# Shaping a nanobody against an OST-HTH/LOTUS domain

The target was an OST-HTH/LOTUS domain protein from the Rhizobium/Agrobacterium group: MPQKSKIDKALISMLSKAVTATADEDGWVNLGAVGSHVAKQSPEFDSRNYGFARLSDLVEATGKFDIDRSGRTQKGVLIHLKTVPTTTKK

The starting binder was a 115-residue nanobody: QVQLQESGGGLVQAGGSLRLSCAASGSISIFNRTTWYRQAPGKQREWVATMLSSGRTYYASSVEGRFTLSRDNAKNTVYLQMNSLKPEDTAVYYCNLKQDDTKYWGQGTQVTVSS

Folding the sequences together gives this model.
Amino acid sequence: MPQKSKIDKALISMLSKAVTATADEDGWVNLGAVGSHVAKQSPEFDSRNYGFARLSDLVEATGKFDIDRSGRTQKGVLIHLKTVPTTTKK
Amino acid sequence: QVQLQESGGGLVQAGGSLRLSCAASGSISIFNRTTWYRQAPGKQREWVATMLSSGRTYYASSVEGRFTLSRDNAKNTVYLQMNSLKPEDTAVYYCNLKQDDTKYWGQGTQVTVSS
Repeated sequence: MPQKSKIDKALISMLSKAVTATADEDGWVNLGAVGSHVAKQSPEFDSRNYGFARLSDLVEATGKFDIDRSGRTQKGVLIHLKTVPTTTKK
Repeated sequence: QVQLQESGGGLVQAGGSLRLSCAASGSISIFNRTTWYRQAPGKQREWVATMLSSGRTYYASSVEGRFTLSRDNAKNTVYLQMNSLKPEDTAVYYCNLKQDDTKYWGQGTQVTVSS
């Protein structure tokens, strides 16, 4: 089993700050922009240290973000800091 | 050549309804993320509503329950249905479409709600 770190407040804070710093005015941002921001601020960060091959899976596992995976690549995944969604079930 | 064209704005009495359209042309597809913004004189541009490529919709609290996004893929058009309009909704409404790293903007359509 690969060694992994626990999802904690420090991780969630780092990711939330990255999303807030890079998001468009509607609060959505692509994963690539989040990843680039994190890499500049915390060069040691790697989602695999938390047991996730993909950053999007780690972000989802925190439970603090909404994710849209309609893009074709990991960089095309959209992320929003979680709010009470107005869902149309579609 | 025009890539995004808003339409459907106008003058309406408070409590009335309007439907705005954002039609994409050329190689632009509305299947991408489409966002409506508005800007009243002397104010910063305000986010109104977003439709993700998945079709999921999100609304600013100021319009939730009154405004509804929809789309018609055959016409390459996104609609913003605005009900129960208030004078505070008076603004130029802009459609924005995000395709990969490129943002496309329309020229805006004026909505004026009189009391």

The target site comprised strand residues Asp66, Ile67, Asp68, Leu78 and His80, with loop residues Asp24 to Asp26, Trp28, Ser70 to Thr73 and Thr83 to Pro85. Numbering is sequential along each chain and follows no antibody scheme.

All structures and binding effects are model predictions, and experiments might disagree. Each design was made from, and compared with, the best so far, called the reference. The first reference was the starting nanobody, which had no reliable placement on the target.

## Design 1: Leu52→Arg/Tyr58→Phe

If tested, Leu52→Arg/Tyr58→Phe would be expected to fall behind the reference. These CDR2 changes added a charge and removed a hydroxyl. Neither sequence docked convincingly, so no contacts could explain the difference.

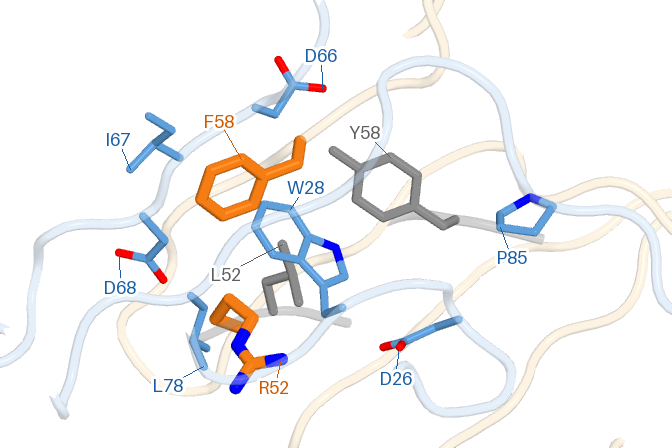
Leu52→Arg/Tyr58→Phe with target Trp28, Asp68 and Leu78; old side chains are gray, new ones orange and target residues blue. In every panel, a dashed line is a polar contact in that particular model; a bond that most other predictions lack is treated as absent in the text.

## Design 2: Leu52→Phe/Asp101→Tyr

The Leu52→Phe/Asp101→Tyr variant showed improved predicted binding and became the reference. A defined complex emerged, with Phe52 in CDR2 lying against target Trp28, Asp68 and Leu78. Tyr101 in CDR3 made no lasting contact. An aromatic ring plausibly suited the partly hydrophobic patch, although the two changes were not separated.

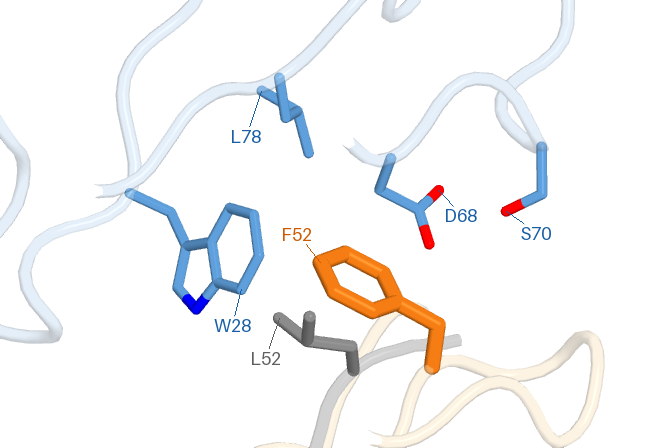
Leu52→Phe with target Trp28, Asp68, Ser70 and Leu78.

## Design 3: Tyr58→Asn/Asp100→Leu

Against the reference, Tyr58→Asn/Asp100→Leu was predicted to be a poorer binder, and its placement became uncertain. Tyr58 had covered target Trp28, Asp66, Ile67 and Asp68, hydrogen-bonding to Asp68 and the Ile67 backbone. Asp100 in CDR3 had no stable partner. Asparagine probably lacked the reach and flat surface to replace the ring.

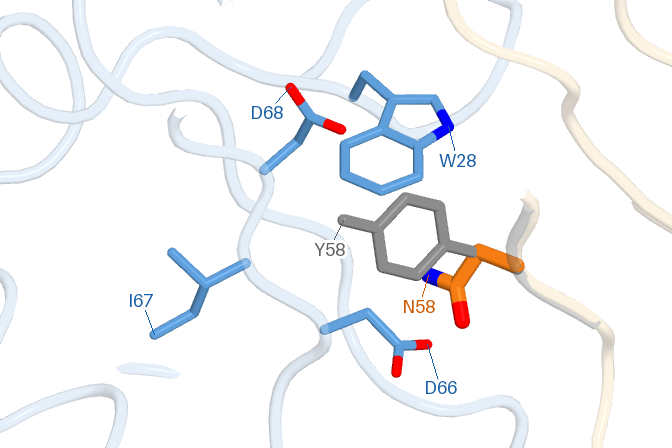
Tyr58→Asn, overlaid on the earlier pose, with target Trp28 and Asp66 to Asp68.

## Design 4: Tyr58→His/Lys103→His

The computed affinity of Tyr58→His/Lys103→His came out about even, and the reference stayed. His58 kept target Trp28 and the hydrogen bond to Asp68, but gave up Asp66 and Ile67. In CDR3, His103 traded lysine's salt bridge with target Glu25 for a hydrogen bond to Asp24 and packing along Asp24 to Asp26.

Elsewhere, binder Arg56 gained a salt bridge with target Asp68 and Lys98 settled against Asp24, while Tyr37 lost its bond to the Glu25 backbone. Gains and losses apparently balanced.

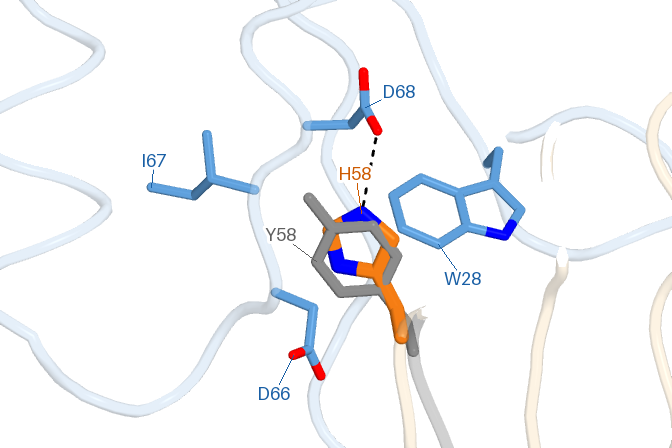
Tyr58→His with target Trp28 and Asp66 to Asp68.

## Design 5: Thr50→Phe/Phe52→Lys

In the models, Thr50→Phe/Phe52→Lys seemed to leave affinity far lower, with no dependable pose. Both CDR2 residues had rested on target Trp28, and Thr50 had also hydrogen-bonded to it. Phenylalanine could not make that bond and may have crowded the spot, while lysine replaced a ring with a flexible, charged chain. Either could have been damaging.

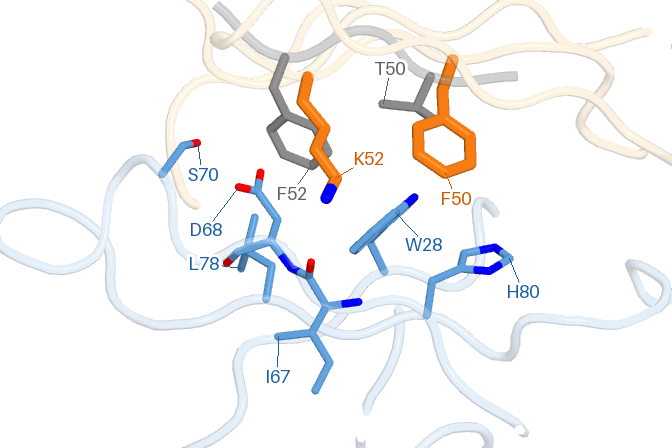
Thr50→Phe/Phe52→Lys with target Trp28, Asp68, Leu78 and His80.

## Design 6: Arg56→Lys/Tyr58→Ser

If made, Arg56→Lys/Tyr58→Ser would be expected to trail the reference by a wide margin. It found no settled position. Arg56 in CDR2 had only grazed target Asp68, and lysine preserved its charge. Serine was the likelier cause, since it kept a hydroxyl but lacked the ring that had carried it to the target strand.

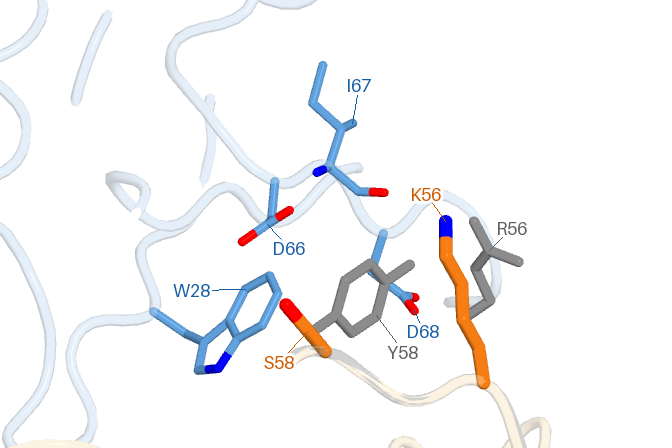
Arg56→Lys/Tyr58→Ser, overlaid on the earlier pose, with target Trp28 and Asp66 to Asp68.

## Design 7: Ser54→Gly/Tyr58→Pro

The Ser54→Gly/Tyr58→Pro variant showed reduced predicted binding and could not be placed reliably. Ser54 in CDR2 had merely brushed target Ser70. Proline could supply neither tyrosine's broad packing nor its side-chain hydrogen bonds, and both changes may have disturbed the local backbone.

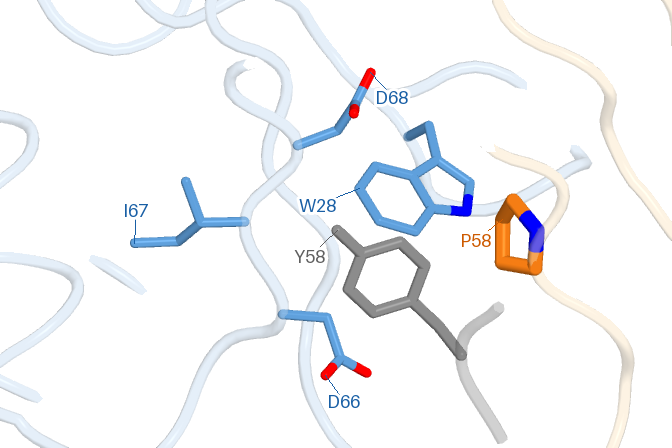
Tyr58→Pro with target Trp28 and Asp66 to Asp68.

## Design 8: Asn32→Tyr/Asn96→Tyr

Asn32→Tyr/Asn96→Tyr was predicted to be a far better binder and replaced the reference. Neither asparagine had engaged the target consistently, nor did Tyr32 in CDR1. Tyr96 in CDR3, however, reached target Glu25 and Asp26.

Binder Lys98 and Lys103 gained packing on target Asp24 and Glu25 respectively, and the Ser61 backbone bonded to target Thr83. Binder Tyr37 lost contacts with Glu25 and Asp26. The longer side chain at 96 may have reseated the acidic loop, though a contribution from Tyr32 could not be excluded.

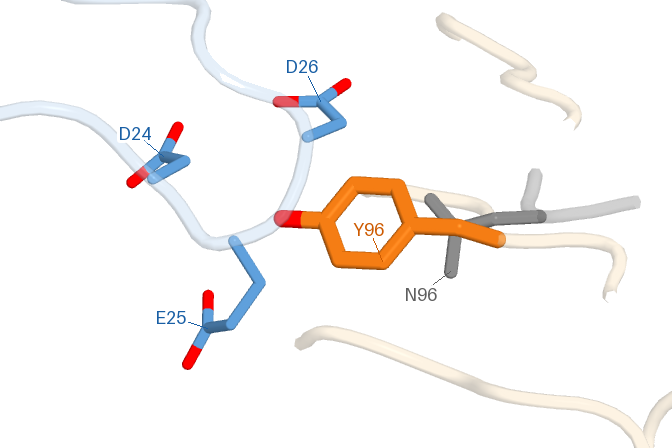
Asn96→Tyr with target Asp24, Glu25 and Asp26.

## Design 9: Phe31→Asp/Lys98→Tyr

The modelled affinity of Phe31→Asp/Lys98→Tyr came out ahead, making it the reference. In CDR1, Phe31 had found no steady partner, whereas Asp31 lay against target Arg72 and hydrogen-bonded to its backbone. Binder Ser54 also gained a bond to target Ser70. Tyr98 forfeited lysine's salt bridge and scarcely reached target Asp24, so the new polar contacts presumably outweighed that loss.

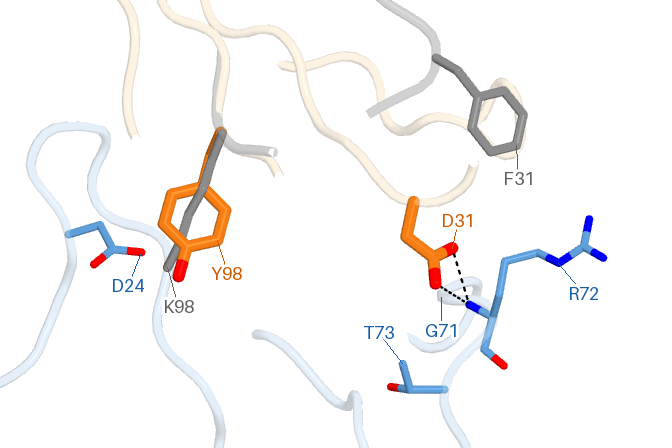
Phe31→Asp/Lys98→Tyr, with the old binder overlaid on the new pose, beside target Asp24 and Gly71 to Thr73.

## Design 10: Ile30→Tyr/Arg33→Tyr

Ile30→Tyr/Arg33→Tyr appeared to leave predicted affinity much lower, and the docking became unreliable. Of these CDR1 residues, Ile30 had only skimmed target Arg72. Arg33 had formed salt bridges with target Asp24 and Asp26 while resting on Trp28. Neutral tyrosine could not balance those acids, which probably mattered most.

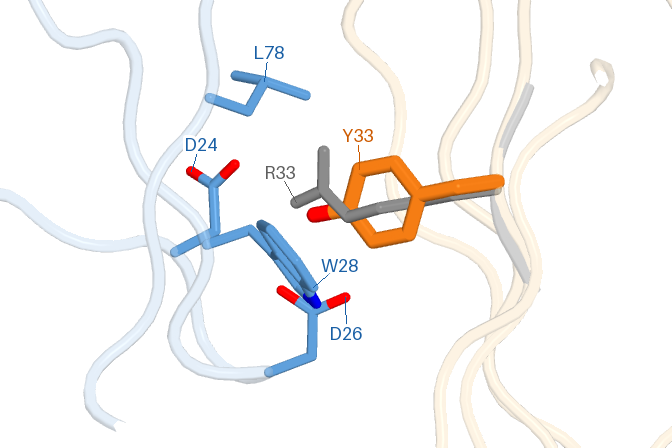
Arg33→Tyr, overlaid on the earlier pose, with target Asp24, Asp26, Trp28 and Leu78.

## Design 11: Phe52→Leu/Tyr96→Asn

In a test, Phe52→Leu/Tyr96→Asn would be expected to finish far behind the reference. Restoring these starting residues left no clear binding mode. Phe52 had covered target Trp28, Asp68 and Leu78, while Tyr96 had lain along Glu25 and Asp26, hydrogen-bonding to Glu25. The result supported the value of these rings without dividing the credit.

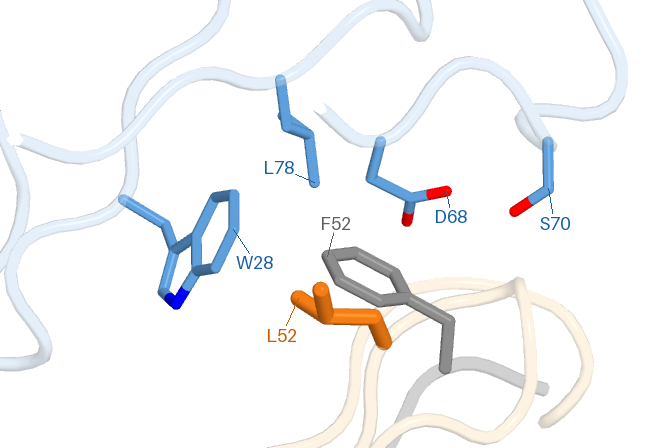
Phe52→Leu with target Trp28, Asp68, Ser70 and Leu78.

## Design 12: Thr34→Leu/Tyr58→Trp

The Thr34→Leu/Tyr58→Trp variant showed essentially unchanged predicted binding and was not carried forward. Position 34 in CDR1 had no steady target contact with either residue. Trp58 covered the same target residues as tyrosine and kept the hydrogen bond to Asp68, losing the one to the Ile67 backbone. As with histidine, a ring bearing a hydrogen-bond donor seemed sufficient.

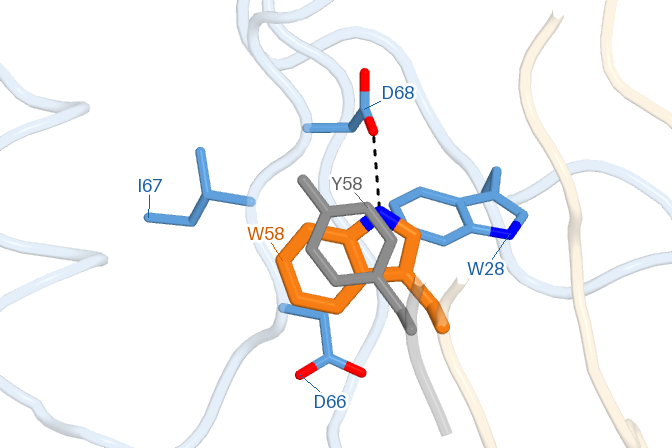
Tyr58→Trp with target Trp28 and Asp66 to Asp68.

## Design 13: Tyr98→Lys/Tyr101→Gly

Tyr98→Lys/Tyr101→Gly was predicted to be a better binder and became the reference. Where tyrosine had hardly met target Asp24, Lys98 recovered both packing and the salt bridge. Position 101 still had no stable partner, and binder Tyr96 lost its packing on target Glu25. The restored charge pair was the simplest explanation, though glycine might also have eased the CDR3 loop.

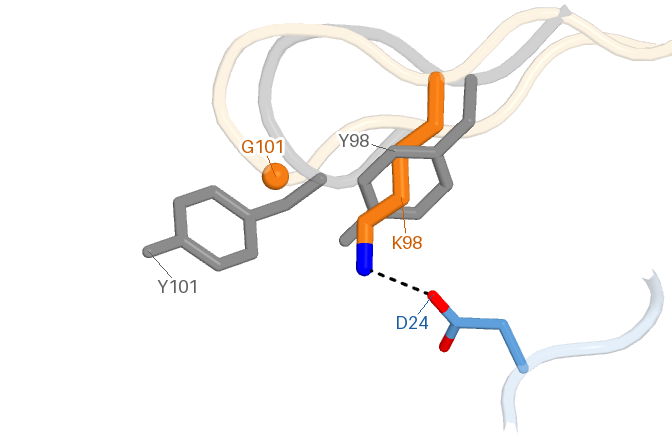
Tyr98→Lys/Tyr101→Gly with target Asp24.

## Design 14: Arg33→Lys/Thr35→Tyr

The computed affinity of Arg33→Lys/Thr35→Tyr came out far behind, without a trustworthy pose. Lysine kept the charge but lacked the branched guanidinium group with which Arg33 had spanned target Asp24 and Asp26. Thr35 in CDR1 had packed against and hydrogen-bonded to that same Asp26, and tyrosine may have been too long for its place.

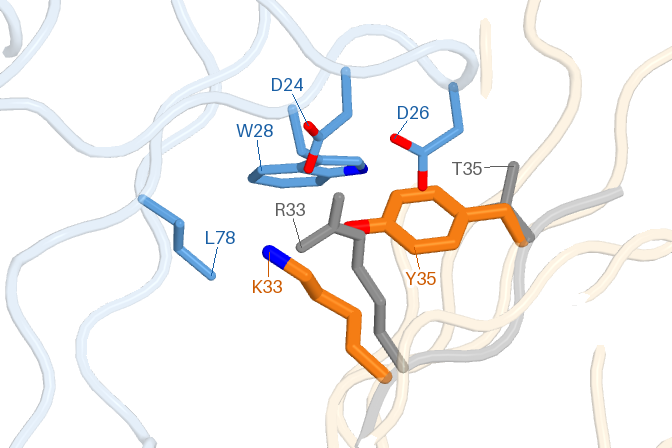
Arg33→Lys/Thr35→Tyr, overlaid on the earlier pose, with target Asp24, Asp26 and Trp28.

## Design 15: Thr50→Val/Ser54→Asp

Thr50→Val/Ser54→Asp seemed to leave modelled affinity far lower, and the binder's position was no longer well defined. Valine matched threonine's shape but could not hydrogen-bond to target Trp28. Aspartate replaced the hydroxyl that had bonded to target Ser70, and brought negative charge toward an already acidic site. Either loss might account for the drop.

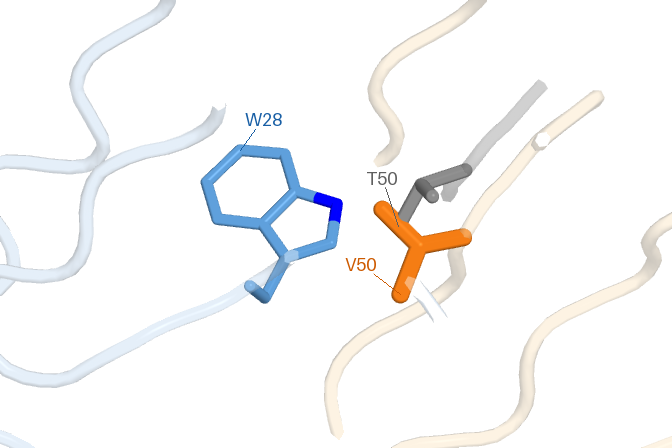
Thr50→Val with target Trp28.

## Design 16: Arg33→Lys/Ser53→Tyr

If tested, Arg33→Lys/Ser53→Tyr would be expected to rank far below the reference. Lys33 kept target Trp28 and the salt bridge to Asp26, but lost Asp24. Tyr53 in CDR2 packed against target Arg72, which serine had only grazed, and binder Tyr96 regained Glu25. Binder Asp31, however, lost its packing on target Gly71 and Arg72 and its bond to the Arg72 backbone. The new ring may have displaced a more useful interaction.

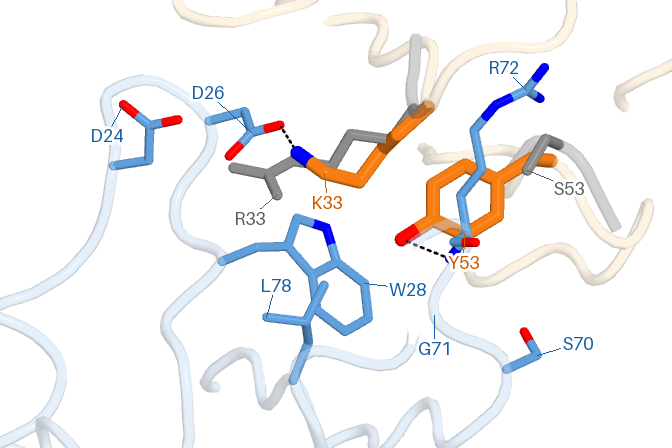
Arg33→Lys/Ser53→Tyr with target Asp24, Asp26, Trp28, Gly71 and Arg72.

## The resulting nanobody

Design 13 was the best overall, with a confidently modelled interface and far better predicted binding than the start. It carried Phe31→Asp/Asn32→Tyr/Leu52→Phe/Asn96→Tyr/Asp101→Gly.

Its sequence was: QVQLQESGGGLVQAGGSLRLSCAASGSISIDYRTTWYRQAPGKQREWVATMFSSGRTYYASSVEGRFTLSRDNAKNTVYLQMNSLKPEDTAVYYCYLKQDGTKYWGQGTQVTVSS

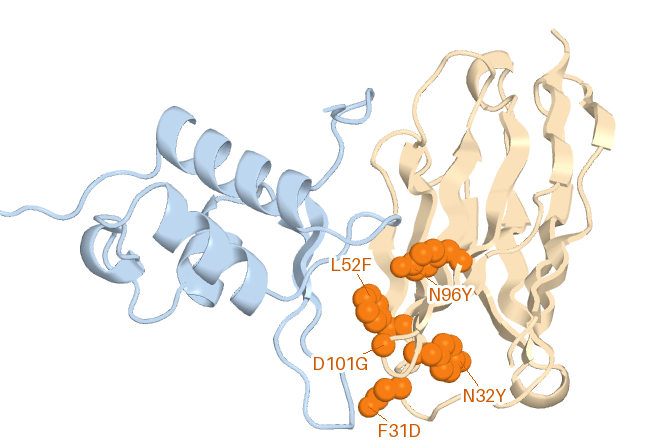
The final complex, with the target pale blue, the binder pale orange and side chains differing from the start as orange spheres.

## What this target wants from a binder

Around target Trp28 and the neighbouring strands, the predictions favored a small hydroxyl at binder position 50, phenylalanine at 52, and a hydrogen-bonding ring at 58. Tyrosine served there, with histidine and tryptophan apparently tolerated.

At the acidic loop, target Asp24 to Asp26, they favored positive charge from binder Arg33, Lys98 and probably Lys103, supported by Thr35 and Tyr96. At target Ser70 to Thr73, they favored the short polar side chains of binder Asp31 and Ser54. The framework completed the interface, with Arg45 and Trp105 on target Glu25, Trp47 on His80 and Thr83, and Ser61 bonded to Thr83.

The predictions argued against losing the rings at 52, 58 or 96, replacing Arg33 even with lysine, removing the hydroxyls at 50 or 54, and adding bulk at 35, 50 or 53. Because every design combined two changes, these preferences remained inferences.